# Mutations in a minibinder designed against SdhE

The target was the FAD assembly factor SdhE from Francisella tularensis subsp. tularensis.

Target sequence: MLIKNNDLIFSSVDKIKYSARRGMLELDIILAPYLNNCYMHEDLANKKLFVEFLTSEDSDMFDWLFKGVTPPQRYQQLIDKIIKEKKKFNQTKLK

Starting binder sequence: SNNLTRDQIQDRAELATDVMLDRFALVFGKREARRAKREAKTNASRERVLRRAARRMKRASKKSKRLRYYYRSFMRLFPVFLSHIKRLQ

Structure prediction before any mutation:
């Protein structure tokens, strides 16, 4: 089911998480801390940027997030934040 | 691309390990995954832990399509992990 980008930007965290579901489980896992902890507090521009990011192909997101392939410049800060939030979550789980 | 610093490469190797073990937890449980994470303190021990996990995940994958999906997801990251730690050697 497709949700229009404007509707998604203002949606609840659960609706955003459903729309962010990927065909690759590893992408679901790495995106979850950012979605749970950051997305609802982002300003409008960054919410729009994340929704745009979700239109990327799974293979591109995999390359950027896991392989370290240089992403489009507009996504660099977002990707860094996604990775940072996942690392923070992992550290909390271990302690 | 390949312009990562050594610290960034290490971060990506650790990230791949953590996500692989999160997947392992879906099959064998959180306790087993936490034990594996505690054992994986160096890149050498991470590799050993992940190779052992891969063998167990492969065996389990024969039982159902869901377990095979988890194994395929796990194995997509293994070459990525190996590539990163080879760069650090």
């Amino acid at each position: 089911m497709l949700i229009k980008n404007n509707d998604l930007i203002f949606s609840s965290v659960d609706k955003i998480k459903y729309s962010a579901r990927r065909g690759m489980l590893e992408l679901d896992i790495i995106l979850a801390p950012y979605l749970n902890n950051c997305y609802m507090h982002e300003d409008l521009a960054n919410k729009k940027l994340f929704v745009e990011f979700l239109t990327s192909e799974d293979s591109d997101m995999f390359d950027w997030l896991f392989k370290g392939v240089t992403p489009p410049q507009r996504y660099q800060q977002l990707i860094d934040k996604i990775i940072k939030e996942k690392k923070k979550f992992n550290q909390t789980k271990l302690k | 691309s390949n312009n990562l610093t050594r610290d960034q490469i290490q971060d990506r190797a650790e990230l791949a390990t953590d996500v692989m073990l999160d997947r392992f937890a879906l099959v064998f449980g959180k306790r087993e995954a936490r034990r594996a994470k505690r054992e994986a303190k160096t890149n050498a021990s991470r590799e050993r832990v992940l190779r052992r996990a891969a063998r167990r995940m492969k065996r389990a994958s024969k039982k159902s399509k869901r377990l095979r999906y988890y194994y395929r997801s796990f194995m997509r990251l293994f070459p990525v992990f190996l590539s990163h730690i080879k760069r650090l050697q």

All structures were predicted, and every statement about binding rests on computation rather than measurement.

## Design 1: serine 73 to alanine

Alanine in place of binder Ser73, in helix 4, made the modelled interaction slightly stronger. Serine had hydrogen-bonded to target Glu26, which alanine only grazed, so that bond appeared dispensable. This design became the running best.

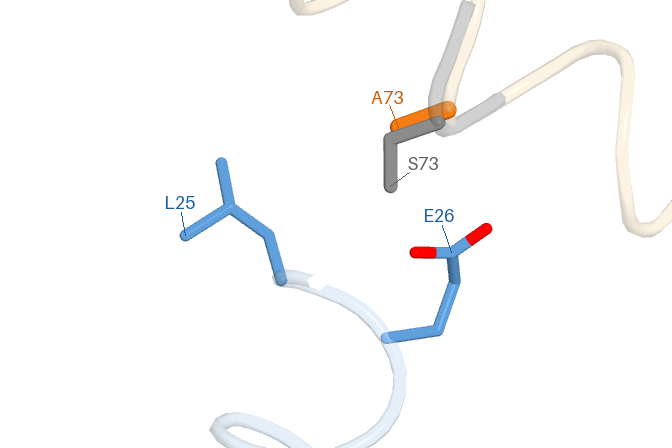
Serine 73 to alanine beside target Leu25 and Glu26, with the old side chain gray, the new one orange and target residues blue. These views use one predicted model apiece and draw its polar contacts as dashes; only those that persist from model to model count as bonds in the text.

## Design 2: valine 19 to leucine, tyrosine 70 to methionine, leucine 77 to asparagine

With Leu19, Met70 and Asn77 in the binder, the modelled interaction became far weaker. The original residues, in helices 1 and 4, had together covered target Leu25, Glu26, Ile29, Phe62 and Phe66. Polar asparagine may have suited the phenylalanines poorly, but the binder could not be placed reliably and no mutation could be singled out. All were discarded.

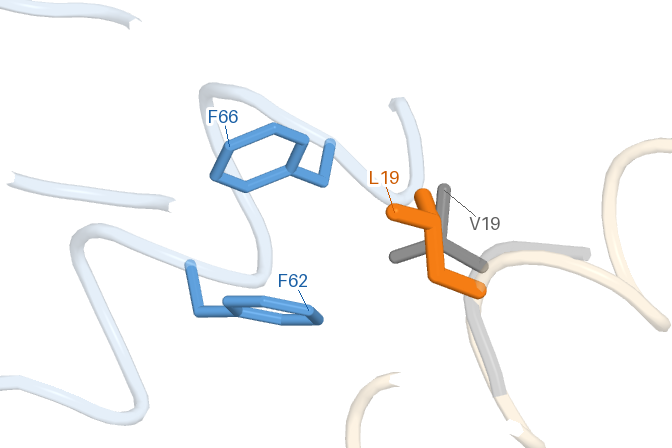
Valine 19 to leucine near target Phe62 and Phe66, with the old binder superimposed on the new pose.

## Design 3: aspartate 11 to serine, arginine 12 to methionine, valine 19 to leucine

Introducing Ser11, Met12 and Leu19 into binder helix 1 greatly weakened the modelled interaction. Asp11 had formed a salt bridge with target Lys87, and Arg12 had hydrogen-bonded to the backbone of target Trp64 and Leu65. Their replacements lacked that chemistry, although the uncertain binding position obscured the cause. The design was dropped, and Leu19, shared with design 2, also remained suspect.

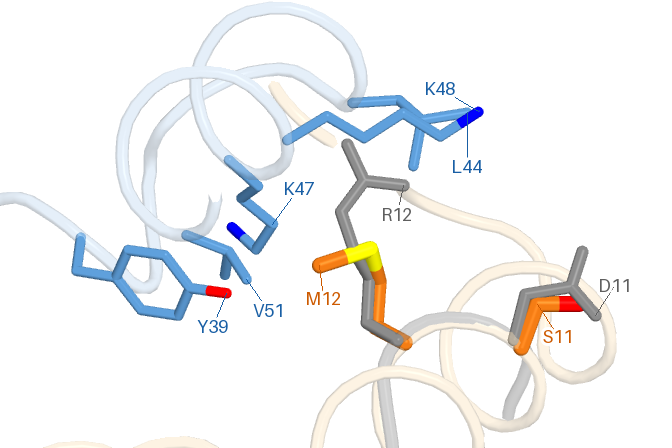
Arginine 12 to methionine and aspartate 11 to serine near target Tyr39, Leu44 and Lys47, with the old binder superimposed on the new pose.

## Design 4: tyrosine 69 to arginine

The modelled interaction grew stronger when arginine replaced binder Tyr69 in helix 4. Arginine gave up a hydrogen bond to the backbone of target Gly23 but still lay against target Leu25, which binder Ala73 now also reached. A closer fit around that leucine may have helped. This became the running best.

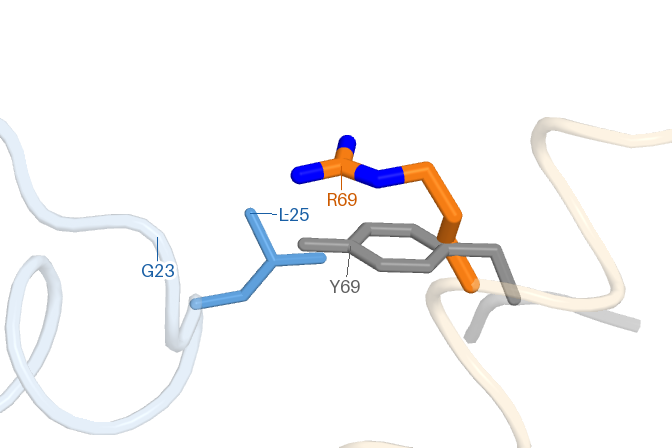
Tyrosine 69 to arginine beside target Gly23 and Leu25.

## Design 5: valine 19 to methionine

Methionine at binder position 19 left the modelled interaction essentially unchanged. It retained valine's contacts with target Glu26, Ile29 and Phe66 and reached Lys86, while binder Leu15 lost contact with target Phe66. The flexible, nonpolar chain seemed tolerated but was not kept.

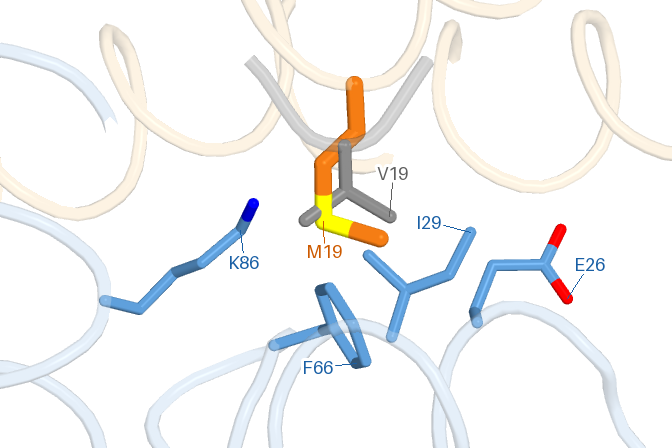
Valine 19 to methionine among target Glu26, Ile29, Phe66 and Lys86.

## Design 6: valine 19 to aspartate

Aspartate at the same position weakened the modelled interaction. Valine's packing disappeared, and a negative charge now sat near target Glu26. Repulsion and the loss of nonpolar cover probably both contributed, and valine stayed.

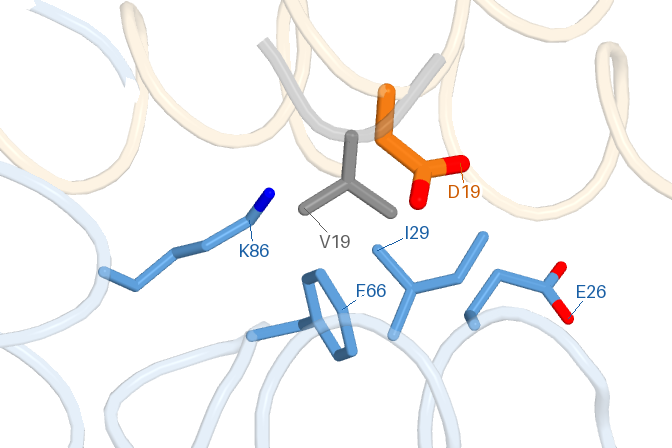
Valine 19 to aspartate among target Glu26, Ile29, Phe66 and Lys86.

## Design 7: aspartate 18 to threonine

Exchanging binder Asp18 for threonine in helix 1 made little difference to the modelled interaction. Both residues touched and hydrogen-bonded to target Asn90, suggesting that the charge was unnecessary. The running best stood.

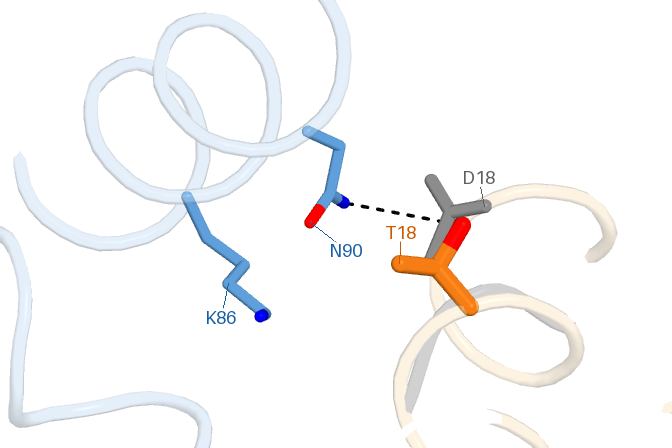
Aspartate 18 to threonine beside target Lys86 and Asn90.

## Design 8: alanine 73 to serine

Returning binder Ala73 to serine left the modelled interaction about level. Serine kept the contact with target Leu25 and added hydrogen bonds to Glu26 without evident benefit. Alanine was retained, although its earlier advantage now looked marginal.

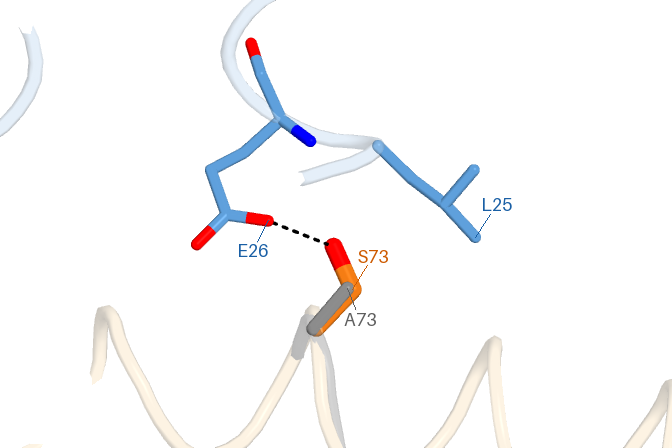
Alanine 73 to serine beside target Leu25 and Glu26.

## Design 9: lysine 37 to tyrosine

The modelled interaction held steady with tyrosine in place of binder Lys37, in helix 2. Tyrosine preserved the contact with target Leu94 and hydrogen-bonded to target Asn90, while binder Asp18 lost its own bond to that residue. The changes may have offset each other, and the mutation was not adopted.

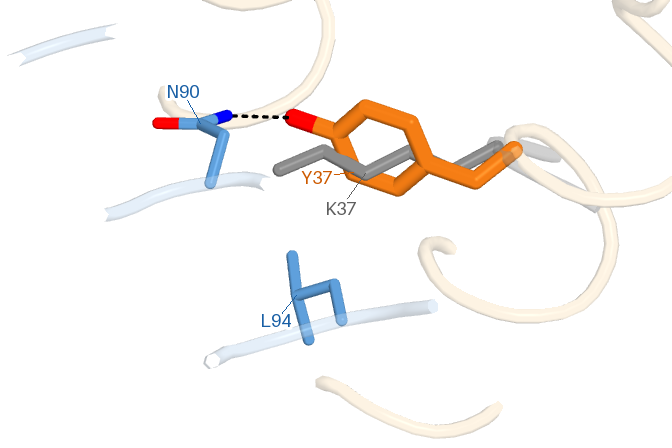
Lysine 37 to tyrosine beside target Asn90 and Leu94.

## Design 10: serine 1 to tyrosine

A weaker modelled interaction followed when tyrosine replaced Ser1 in the binder's opening loop. Serine had only brushed target Val69 and Thr70, whereas tyrosine used its backbone to bond to target Gly68 and Thr70. However, binder Asp22 and Arg69 lost their respective contacts with target Ile29 and Leu25, perhaps because the bulky ring shifted the binder. Serine stayed.

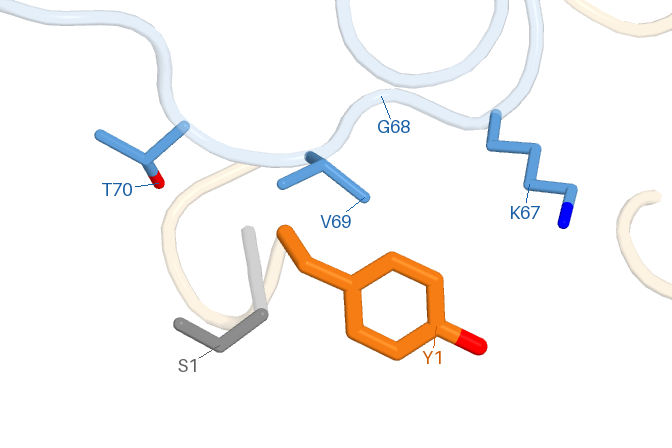
Serine 1 to tyrosine near target Lys67 through Thr70, with the old binder superimposed on the new pose.

## Design 11: serine 1 to asparagine, arginine 69 to tryptophan, valine 80 to isoleucine

Together, binder Asn1, Trp69 and Ile80 made the modelled interaction much weaker. Asn1 gained a backbone hydrogen bond to target Thr70, and Ile80, in helix 4, kept valine's contacts with target Phe62, Phe66 and Lys67. Trp69 lost arginine's hold on target Leu25, and binder Arg12 and Leu15 parted from target Ile83. Added bulk may have disturbed the fit, but the individual effects were inseparable. None was kept.

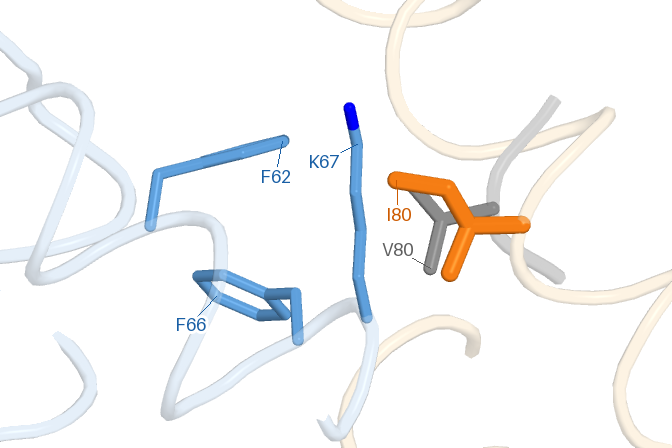
Valine 80 to isoleucine beside target Phe62, Phe66 and Lys67.

## Design 12: phenylalanine 78 to leucine

Replacing binder Phe78 with leucine in helix 4 had no appreciable effect on the modelled interaction. Neither residue made lasting contact with the target, which probably explained the result. Phenylalanine remained.

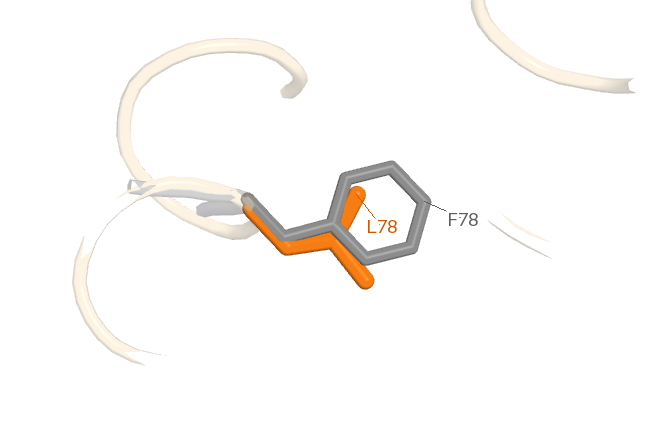
Phenylalanine 78 to leucine, with no target residue near enough to draw.

## Design 13: methionine 20 to leucine, arginine 23 to threonine, lysine 30 to glutamate

The binder carrying Leu20, Thr23 and Glu30 gave a stronger modelled interaction. In helix 1, position 20 stayed clear of the target, and threonine only skimmed target Leu25, where arginine had rested, while binder Leu26 gained contact with it. In helix 2, Lys30 had lacked a steady partner, but glutamate formed a salt bridge with target Lys93. Reduced positive charge plausibly suited the target's lysine-rich end, although no mutation was tested alone. All three entered the running best.

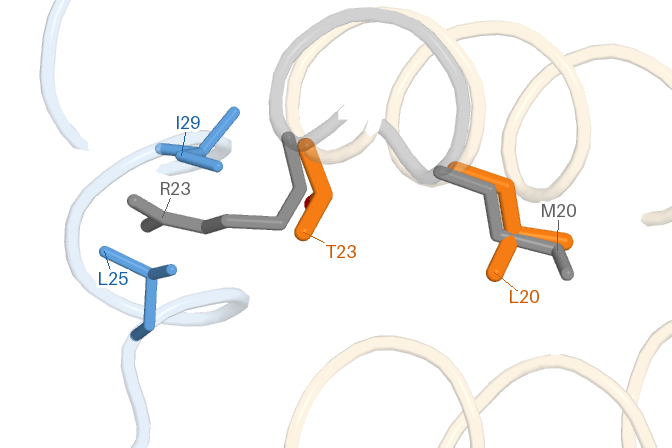
Arginine 23 to threonine and methionine 20 to leucine, with target Leu25 and Ile29.

## Design 14: asparagine 2 to isoleucine, arginine 12 to tryptophan, aspartate 22 to glutamate

The modelled interaction weakened slightly with binder Ile2, Trp12 and Glu22. Ile2 lost asparagine's loop contact with target Gly68. Trp12 traded arginine's hydrogen bonds for broader packing, including target Leu65 and Phe66. Glu22, in helix 1, kept the salt bridge to target Lys86 but lost aspartate's links to Lys93 and Asn90. The new packing may have only partly compensated, and the design was set aside.

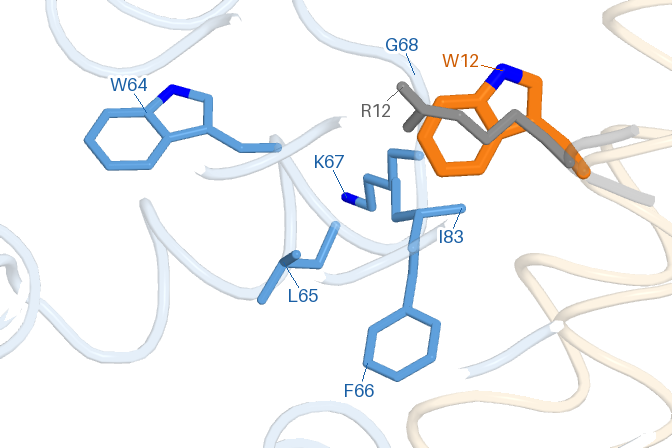
Arginine 12 to tryptophan near target Trp64 through Gly68 and Ile83.

## Design 15: asparagine 2 to serine, tyrosine 70 to glutamate, alanine 73 to serine

Binder Ser2, Glu70 and Ser73 left the modelled interaction much as it was. Position 2 lost contact with target Gly68, but binder Ser1 bonded to that residue's backbone. Positions 70 and 73 still met target Leu25, and Ser73 again bonded to target Glu26. The fit seemed largely preserved, and the running best was unchanged.

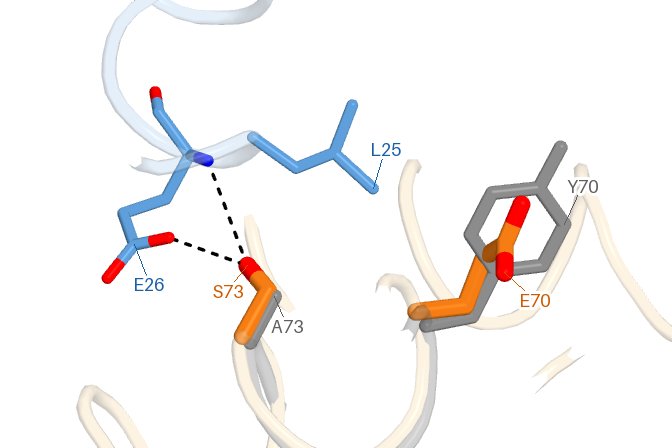
Alanine 73 to serine and tyrosine 70 to glutamate beside target Leu25 and Glu26.

## Design 16: threonine 23 to isoleucine, alanine 73 to serine, serine 83 to aspartate

No clear change in the modelled interaction came from binder Ile23, Ser73 and Asp83. Ile23 met target Leu25 more fully than threonine had, Ser73 exchanged that contact for a hydrogen bond to target Glu26, and position 83, in helix 4, remained unengaged. Binder Glu30 lost its salt bridge, while binder Asp22 switched from target Lys93 to Lys95, suggesting that no particular pairing with Lys93 was essential. These mutations were not kept.

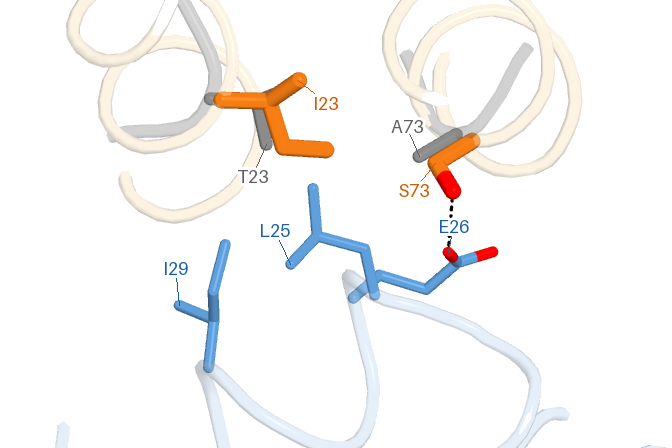
Threonine 23 to isoleucine and alanine 73 to serine near target Leu25, Glu26 and Ile29.

## What the predictions favored

Design 13 was best overall, with a far stronger modelled interaction than the starting binder. It had acquired Leu20, Thr23, Glu30, Arg69 and Ala73.

Final binder sequence: SNNLTRDQIQDRAELATDVLLDTFALVFGEREARRAKREAKTNASRERVLRRAARRMKRASKKSKRLRRYYRAFMRLFPVFLSHIKRLQ

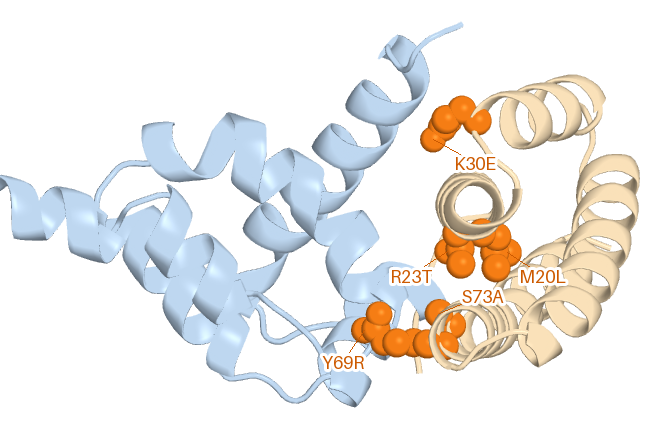
The final complex, with the target pale blue, the binder pale orange and side chains that differ from the start as orange spheres.

The predictions favored a nonpolar center, with binder Leu15, Val19, Leu77 and Val80 covering target Ile29, Ile30, Phe62, Phe66 and Ile83, and binder Leu26, Tyr70 and a small residue at 73 around target Leu25. Nearby, binder Arg12 and His84 hydrogen-bonded to the target backbone, and binder Arg76 paired with target Glu26. Acidic residues at binder positions 11, 22 and 30 complemented target Lys86, Lys87 and Lys93, and arginine was preferred to tyrosine at binder position 69.

Among single binder mutations, the predictions disfavored aspartate at 19 and tyrosine at 1. Combined mutations also argued, less conclusively, against leucine at 19, asparagine at 77, tryptophan at 69 and the removal of Arg12. Extra hydrogen bonds alone brought little predicted benefit compared with preserving the nonpolar center and the complementary charges around it.